# Side-chain replacements in a minibinder against a synthase carrier domain

The target was the carrier domain of 6-methylsalicylic acid synthase from Aspergillus niger: QHLRDVINGCVSKTLSVKEDEIDDAVALAEMGMDSVMTVNFRMTLQQTLKVPVGPTLIWKCPTVQHLVKHFTKEL

The starting design was an 80-residue minibinder: SYLPGETPGERRARIRDAMRIMWNFLLELRDEYEDGIMTRREYIFILRAIIASFIRIFGDTNPDVRRVLRLAREQIRAAQ

In silico complex, binder last:
């Protein structure tokens, strides 16, 4: 699905990892995303998806699966 | 640390830009807390996580980093 691919693209950009290395079910923090990266990732998502992204979303939706589910409802 | 080929001046500018973004984020976080959208526990947890990450990544010697750390610490104190 395009939304999952878009989100994984943002994760790949933020973590400097290949998209095929991203596990949708693993917490982004477990893949090395620290708090500074989380804020940058939120900004990247907001710019890429063209929707406002709340400042706490990534802390509440810590995996790609959570984010896909969240934005599927919002978009 | 430094990006490949990055000069000290370029690193300082990159850090300053990142700290401007983080400053605005801390203000947004406070607004959500004051508006009742976020609990005190969530707010303090996120602030402490940011402080720990900043110290680990940047240390505490860069003036722009220190200014952001001071804001985050004041936000914690104000919420307690």
């Amino acid at each position: 699905q395009h939304l999952r691919d878009v989100i994984n693209g943002c994760v790949s950009k933020t973590l400097s990892v290949k998209e095929d290395e991203i596990d949708d079910a693993v917490a982004l923090a477990e893949m090395g995303m620290d708090s500074v990266m989380t804020v940058n990732f939120r900004m990247t998502l907001q710019q890429t998806l063209k929707v406002p992204v709340g400042p706490t979303l990534i802390w509440k939706c810590p995996t790609v699966q959570h984010l896909v589910k969240h934005f599927t409802k919002e978009l | 640390s430094y990006l490949p080929g990055e000069t000290p001046g370029e690193r300082r500018a990159r850090i300053r830009d990142a700290m401007r973004i983080m400053w605005n984020f801390l203000l947004e976080l406070r607004d959500e807390y004051e508006d009742g959208i976020m609990t005190r526990r969530e707010y303090i947890f996120i602030l402490r996580a940011i402080i720990a990450s900043f110290i680990r990544i940047f240390g505490d010697t860069n003036p722009d980093v220190r200014r952001v750390l001071r804001l985050a610490r004041e936000q914690i104190r104000a919420a307690q």

The site on the target had a hydrophobic surface made of Val36, Val39, Met43, Pro55 and Trp59, accompanied by polar Ser35 and Thr56, acidic Asp34, and basic Arg42 and Lys60. The binder faced it with two helices and the loop between them.

Nothing was measured at the bench, so every structure and outcome here is a computed prediction. Each design carried one replacement and was compared with the parent, meaning the best design up to that point.

## Helix 1 against the target's Arg42 and Val39

Provided E28S was present, the binder's hold on the target was predicted to loosen. Glu28 in helix 1 had formed a salt bridge with the target's Arg42, and with serine there the binder could not be placed reliably. Serine is short and neutral, so it probably lacked both the reach and the charge for that pairing.

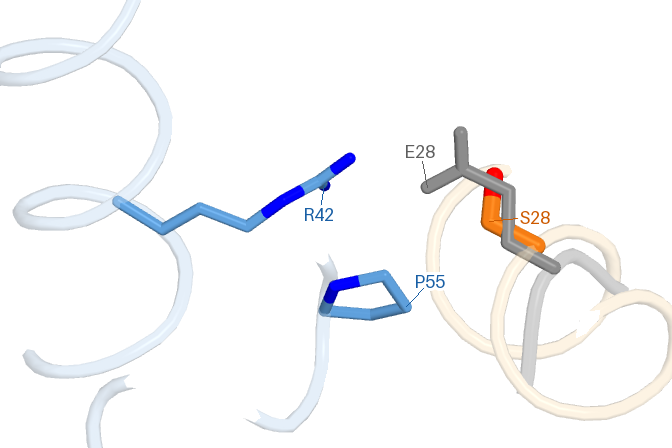
E28S beside target Arg42 and Pro55, with the old side chain in gray, the new one in orange and target residues in blue. Throughout, dashed lines are the polar contacts of just the one model drawn; some don't hold up in repeat predictions, and the text doesn't count them.

F25A, when placed in the parent, shifted predicted binding unfavorably. The binder's Phe25 had rested against target Val39, Pro55 and Trp59, while the alanine design had no dependable bound structure. A methyl group presumably could not fill the space among those three side chains.

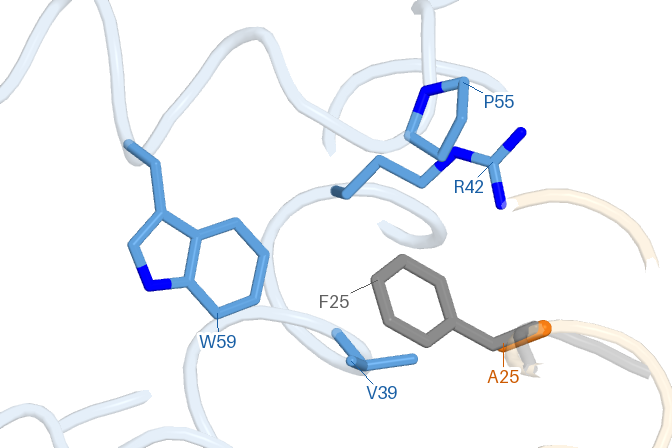
F25A laid onto the parent's pose, with target Val39, Arg42, Pro55 and Trp59.

Given M22V, the design was expected to bind about as well as the parent, which stayed in place. Met22 in helix 1 had touched target Val39, but the shorter valine found no steady partner. The salt bridge from binder Arg56 to target Asp34 also disappeared, suggesting that neither contact was essential in this parent.

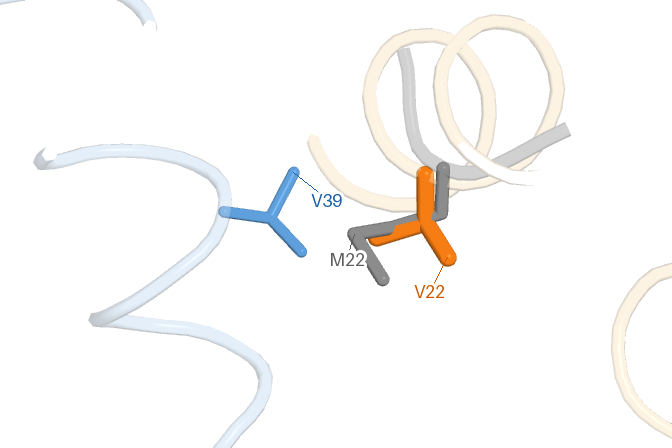
M22V near target Val39.

## The loop and helix 1 around the target's Pro55 and Thr56

With M38I present, the modelled hold on the target tightened, and this design became the parent. Both methionine and isoleucine at this binder loop position lay against target Thr56, while binder Ile21 lost its contact with target Met43. A branched, less flexible side chain may have steadied the loop, but the contacts alone did not explain the gain.

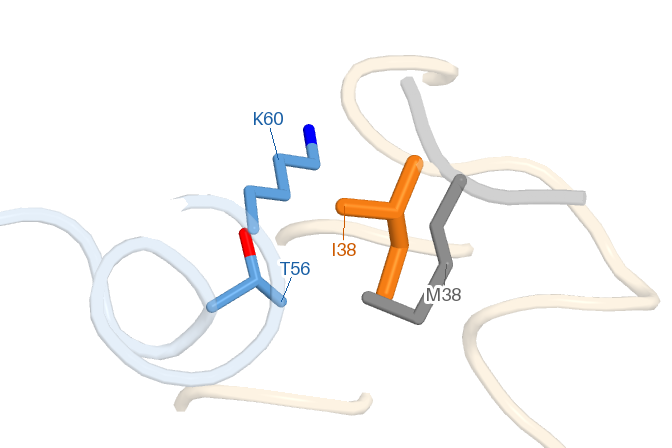
M38I with target Thr56 and Lys60.

E32R, introduced into the new parent, shifted computed binding sharply for the worse. Glu32 in helix 1 had sat against target Pro55, and arginine left the binder without a trustworthy placement. Reversing the charge may have been costly at a site that already carried basic Arg42 and Lys60.

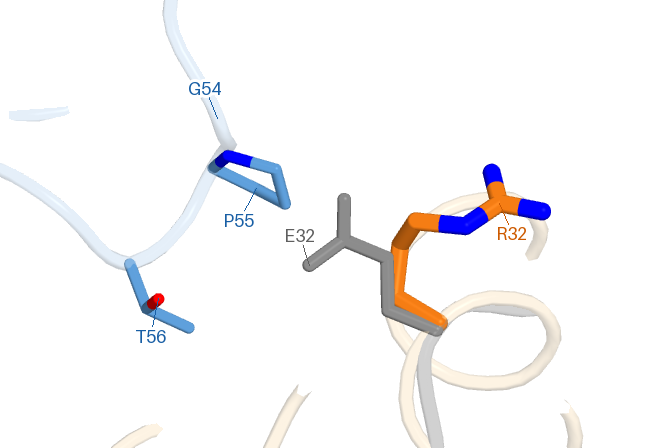
E32R laid onto the parent's pose, with target Gly54, Pro55 and Thr56.

Given F25Y, the design was predicted to roughly equal the parent in binding, so the binder kept Phe25. Tyrosine still touched target Val39 and Pro55 and added a hydrogen bond to the Pro55 backbone, but it gave up the contact with Trp59. This looked like an even trade between rings of similar size.

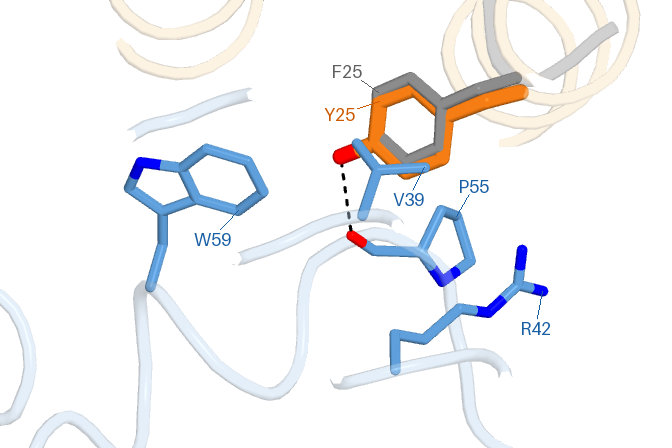
F25Y among target Val39, Arg42, Pro55 and Trp59.

## Helix 2 and the neighboring loop

Once I57H was present, the binder's predicted hold tightened greatly, and the replacement was carried forward with M38I. In the parent, Ile57 of helix 2 had pressed a nonpolar side chain against target Asp34. Histidine kept that contact, hydrogen-bonded to Asp34 and also touched Val36. Giving the carboxylate a polar partner was a likely source of the gain.

The rest of the interface adjusted too. Binder Glu32 and Ser53 gained hydrogen bonds to target Thr56 and Asp34, respectively, and binder Ile50 met target Ser35, while binder Ile46 lost touch with target Thr56.

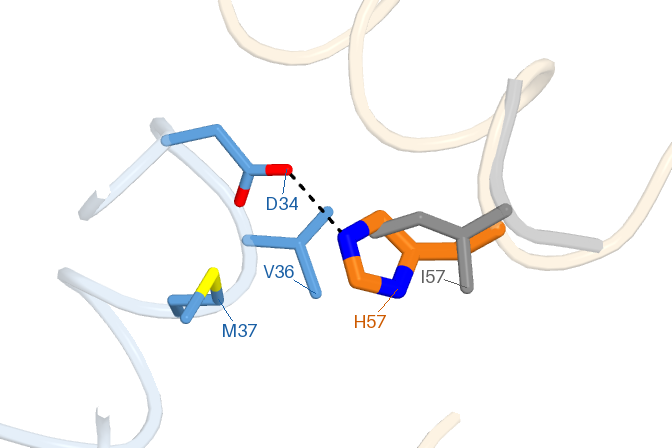
I57H with target Asp34, Val36 and Met37, the old binder laid onto the new pose.

I37E, when placed in this parent, left modelled binding about where it was and was not kept. Ile37 in the binder's loop had only grazed target Lys60, and glutamate did the same. Opposite charges can pair, but these formed no salt bridge, probably because the position lay at the fringe of the interface.

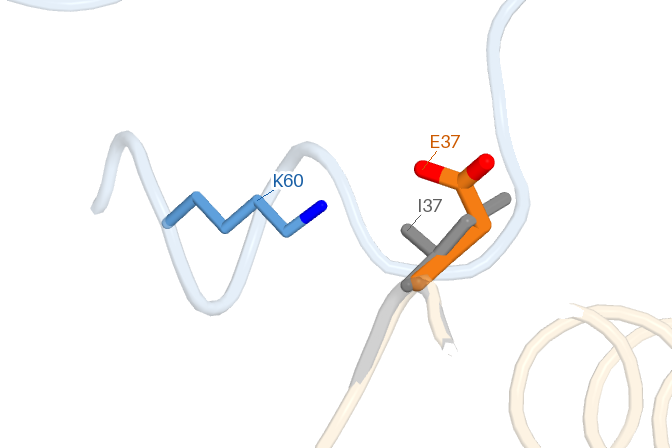
I37E near target Lys60.

Given I50T, the design was expected to roughly match the parent's binding, and isoleucine stayed. Ile50 in helix 2 had leaned on target Ser35, whereas threonine hydrogen-bonded to it. Binder Ser53 gained a contact with target Asp34 and a hydrogen bond to the Ser35 backbone, and binder Arg56 formed a salt bridge with Asp34. The cost of stripping water from these polar groups may have cancelled the benefit.

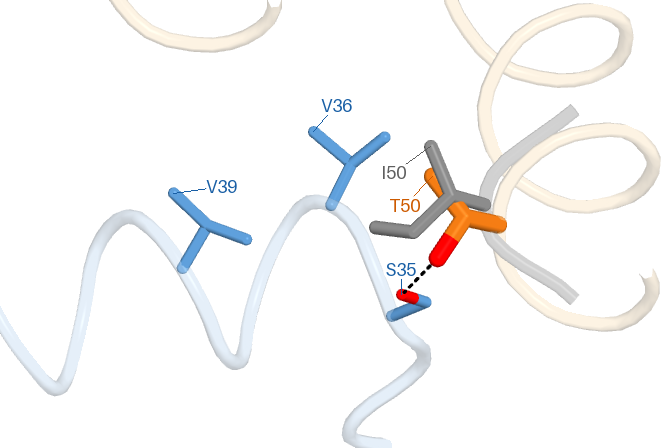
I50T with target Ser35, Val36 and Val39.

With F54N present, the computed hold on the target loosened severely. Phe54 in helix 2 had covered target Val36, but asparagine hydrogen-bonded to Ser35 instead. Binder Ala18, Ile21 and Met22 picked up contacts with target Val36, Val39 and Ser35, respectively, while the contacts that binder Glu32, Ile50 and Ser53 had gained with I57H were lost. Removing a hydrophobic partner for Val36 apparently let the binder settle into a poorer arrangement.

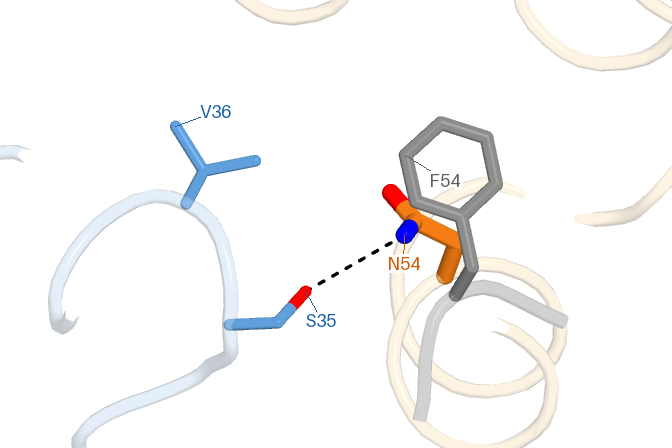
F54N with target Ser35 and Val36, the old binder laid onto the new pose.

## Both helices facing the target from Met43 to Trp59

F25W, when put into the parent, moved predicted binding strongly in the unfavorable direction. Binder Phe25 had fitted among target Val39, Pro55 and Trp59, whereas tryptophan yielded no reliable complex. Taken with the alanine and tyrosine designs, this suggested a space sized for a single aromatic ring.

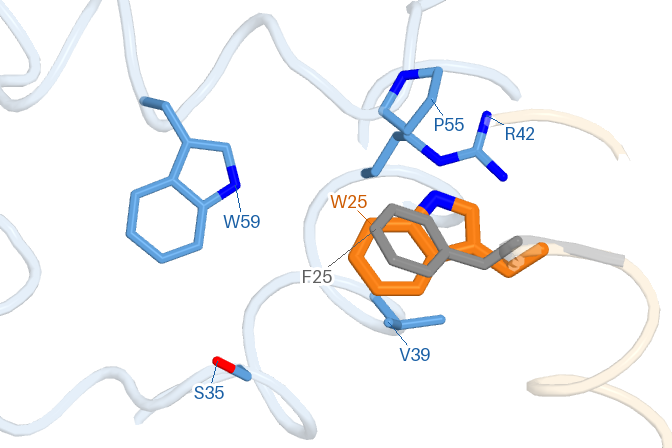
F25W with target Ser35, Val39, Arg42, Pro55 and Trp59.

Given I46W, the design was expected to fall far short of the parent in binding. Ile46 in helix 2 had touched target Trp59, and tryptophan reached Ser35 and Thr38 as well. However, binder Phe25 lost target Trp59, and binder Ile50 lost target Ser35. The bulky indole seemed to make its contacts by displacing better-fitting neighbors.

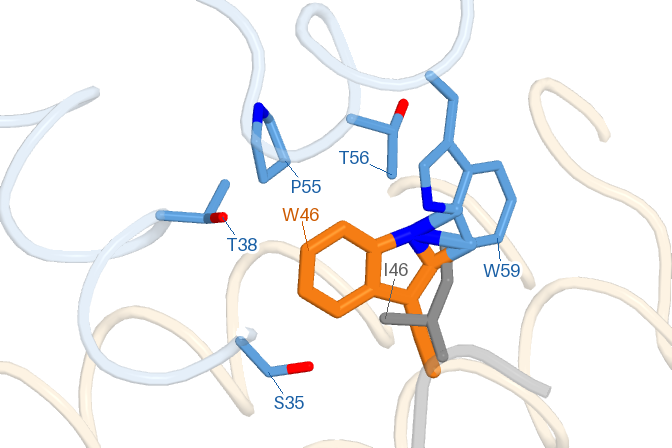
I46W with target Ser35, Thr38, Pro55, Thr56 and Trp59.

Provided I21Y was present, the binder's grip was predicted to weaken. Ile21 in helix 1 lay against target Met43 in this parent. Tyrosine kept that contact, reached Val39 and hydrogen-bonded to the Met43 backbone. Meanwhile, binder Met22 came away from target Val36 and binder Ile50 from target Ser35, so accommodating the ring may have spoiled the fit elsewhere.

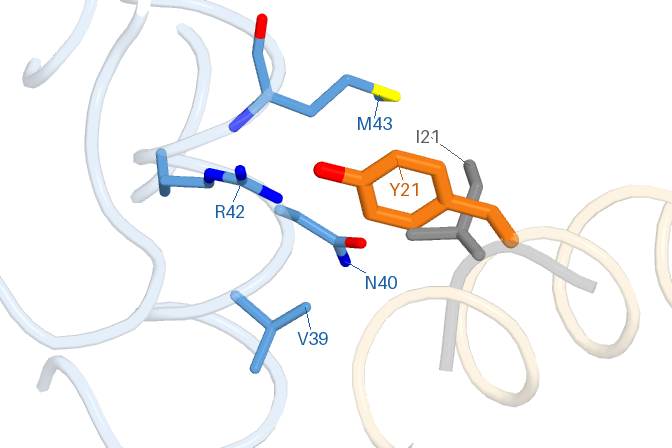
I21Y with target Val39, Asn40, Arg42 and Met43.

E32R, placed this time in the parent carrying His57, shifted modelled binding very unfavorably. Binder Glu32 now touched target Pro55 and Thr56 and hydrogen-bonded to the latter, and arginine again gave no credible bound arrangement. The same replacement had fared badly before that bond appeared, so its loss was unlikely to be the whole explanation.

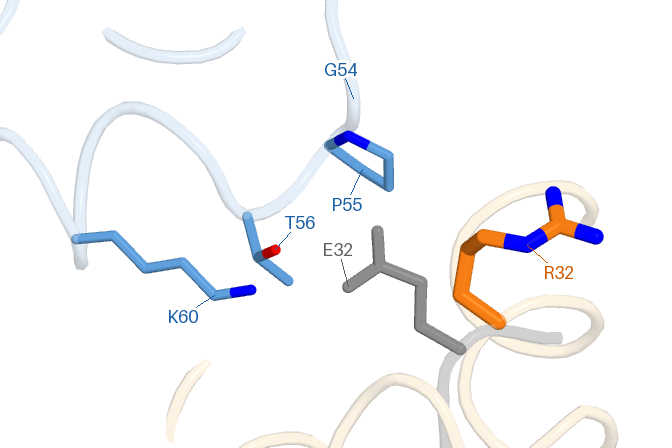
E32R with target Gly54, Pro55, Thr56 and Lys60.

Given I46Y, the design was predicted to bind less well than the parent. Tyrosine retained the contact of binder Ile46 with target Trp59 and added Thr56, and binder Arg56 gained a salt bridge to target Asp34. These contacts did not account for the decline, although the tyrosine and tryptophan results together hinted at too little room for a large ring.

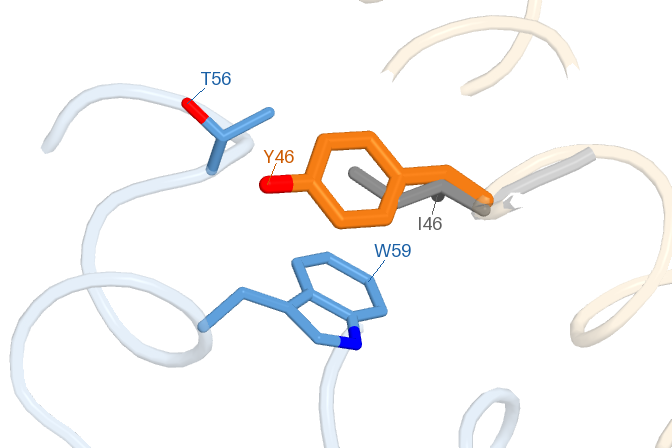
I46Y beside target Thr56 and Trp59.

## The target's Val36 and its polar sites Asp34 and Thr56

With F54I present, the binder's hold was computed to tighten, and this design became the parent. Isoleucine covered target Val36 as binder Phe54 had, and binder Ile50 now reached that valine too. Unlike asparagine, isoleucine kept the position hydrophobic, and being smaller than phenylalanine it may have let helix 2 sit closer.

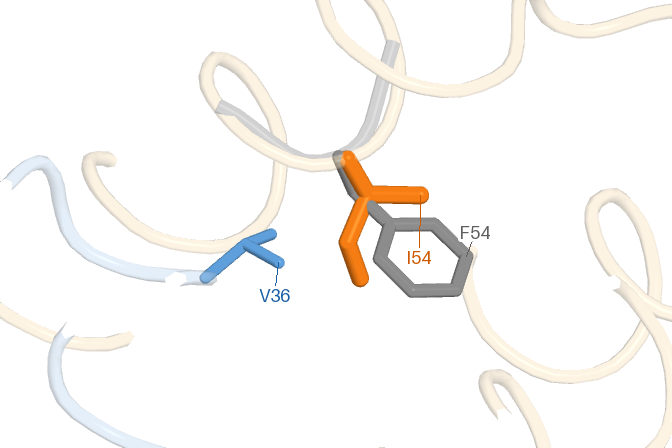
F54I against target Val36.

H57N, when placed in that parent, left predicted binding essentially unchanged, and the binder kept His57. Asparagine preserved the hydrogen bond to target Asp34 without histidine's packing against Asp34 and Val36. Binder Ser53 gained a hydrogen bond to the backbone of target Ser35, while packing was lost between binder Glu32 and target Thr56 and between binder Ile50 and Ser53 and target Val36. The bond to Asp34 thus appeared to be the feature that mattered most here.

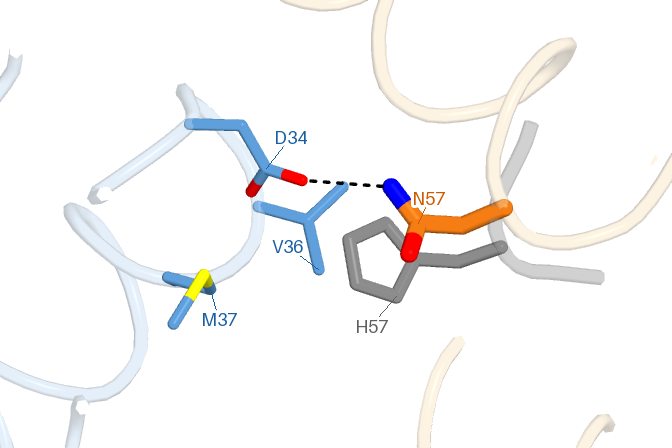
H57N with target Asp34, Val36 and Met37.

Given E32K, the design was expected to fall short of the parent in binding. Lysine still touched target Pro55 but lost the packing and hydrogen bond that binder Glu32 had made with Thr56. Binder Ile50 also lost target Ser35 and Val36, and binder Ile54 lost Val36. As with arginine, a positive charge seemed poorly suited to this position.

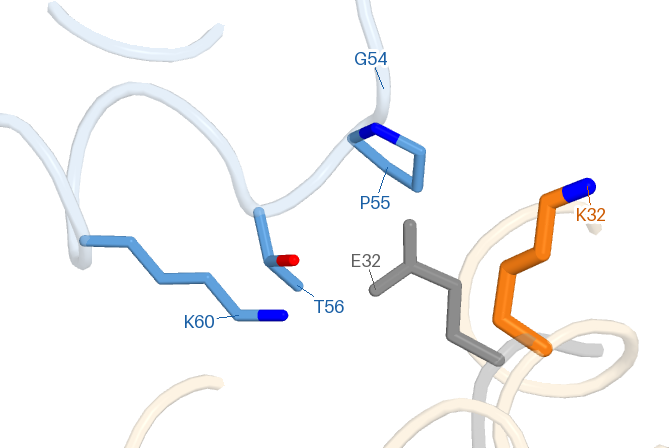
E32K with target Gly54, Pro55, Thr56 and Lys60.

## The whole interface

The best design overall combined M38I, F54I and I57H: SYLPGETPGERRARIRDAMRIMWNFLLELRDEYEDGIITRREYIFILRAIIASIIRHFGDTNPDVRRVLRLAREQIRAAQ

It was predicted to bind far better than the start, and its interface was modelled with confidence.

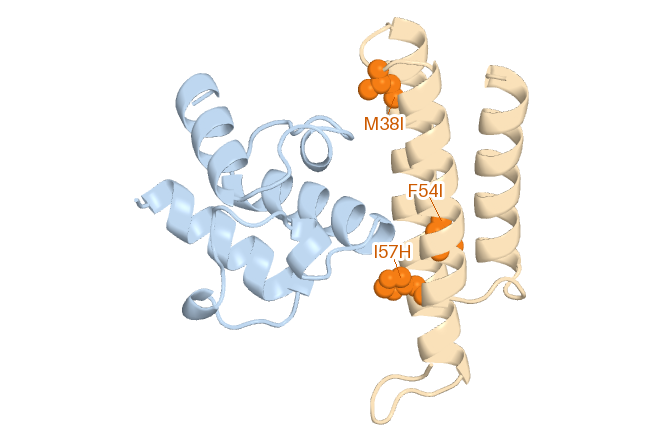
The final complex, with the target in pale blue, the binder in pale orange and the side chains from M38I, F54I and I57H as orange spheres.

For the hydrophobic part of this target, the predictions favored a single aromatic ring at binder position 25, against target Val39 and Pro55, with Ile46 beside target Trp59. They preferred compact isoleucine at position 54, over target Val36, and at position 38, against target Thr56. Binder Ile21 and Met22 completed the packing, though position 22 tolerated valine, just as 50 tolerated threonine and 37 glutamate.

For the polar parts, they favored glutamate at binder position 28 to pair with target Arg42, glutamate at 32 to bond with target Thr56, and a hydrogen-bonding side chain such as histidine or asparagine at 57 for target Asp34.

They argued against serine at binder position 28, a positive charge at 32, alanine or tryptophan at 25, polar asparagine at 54, and large rings at 21 or 46, even where those rings added contacts of their own.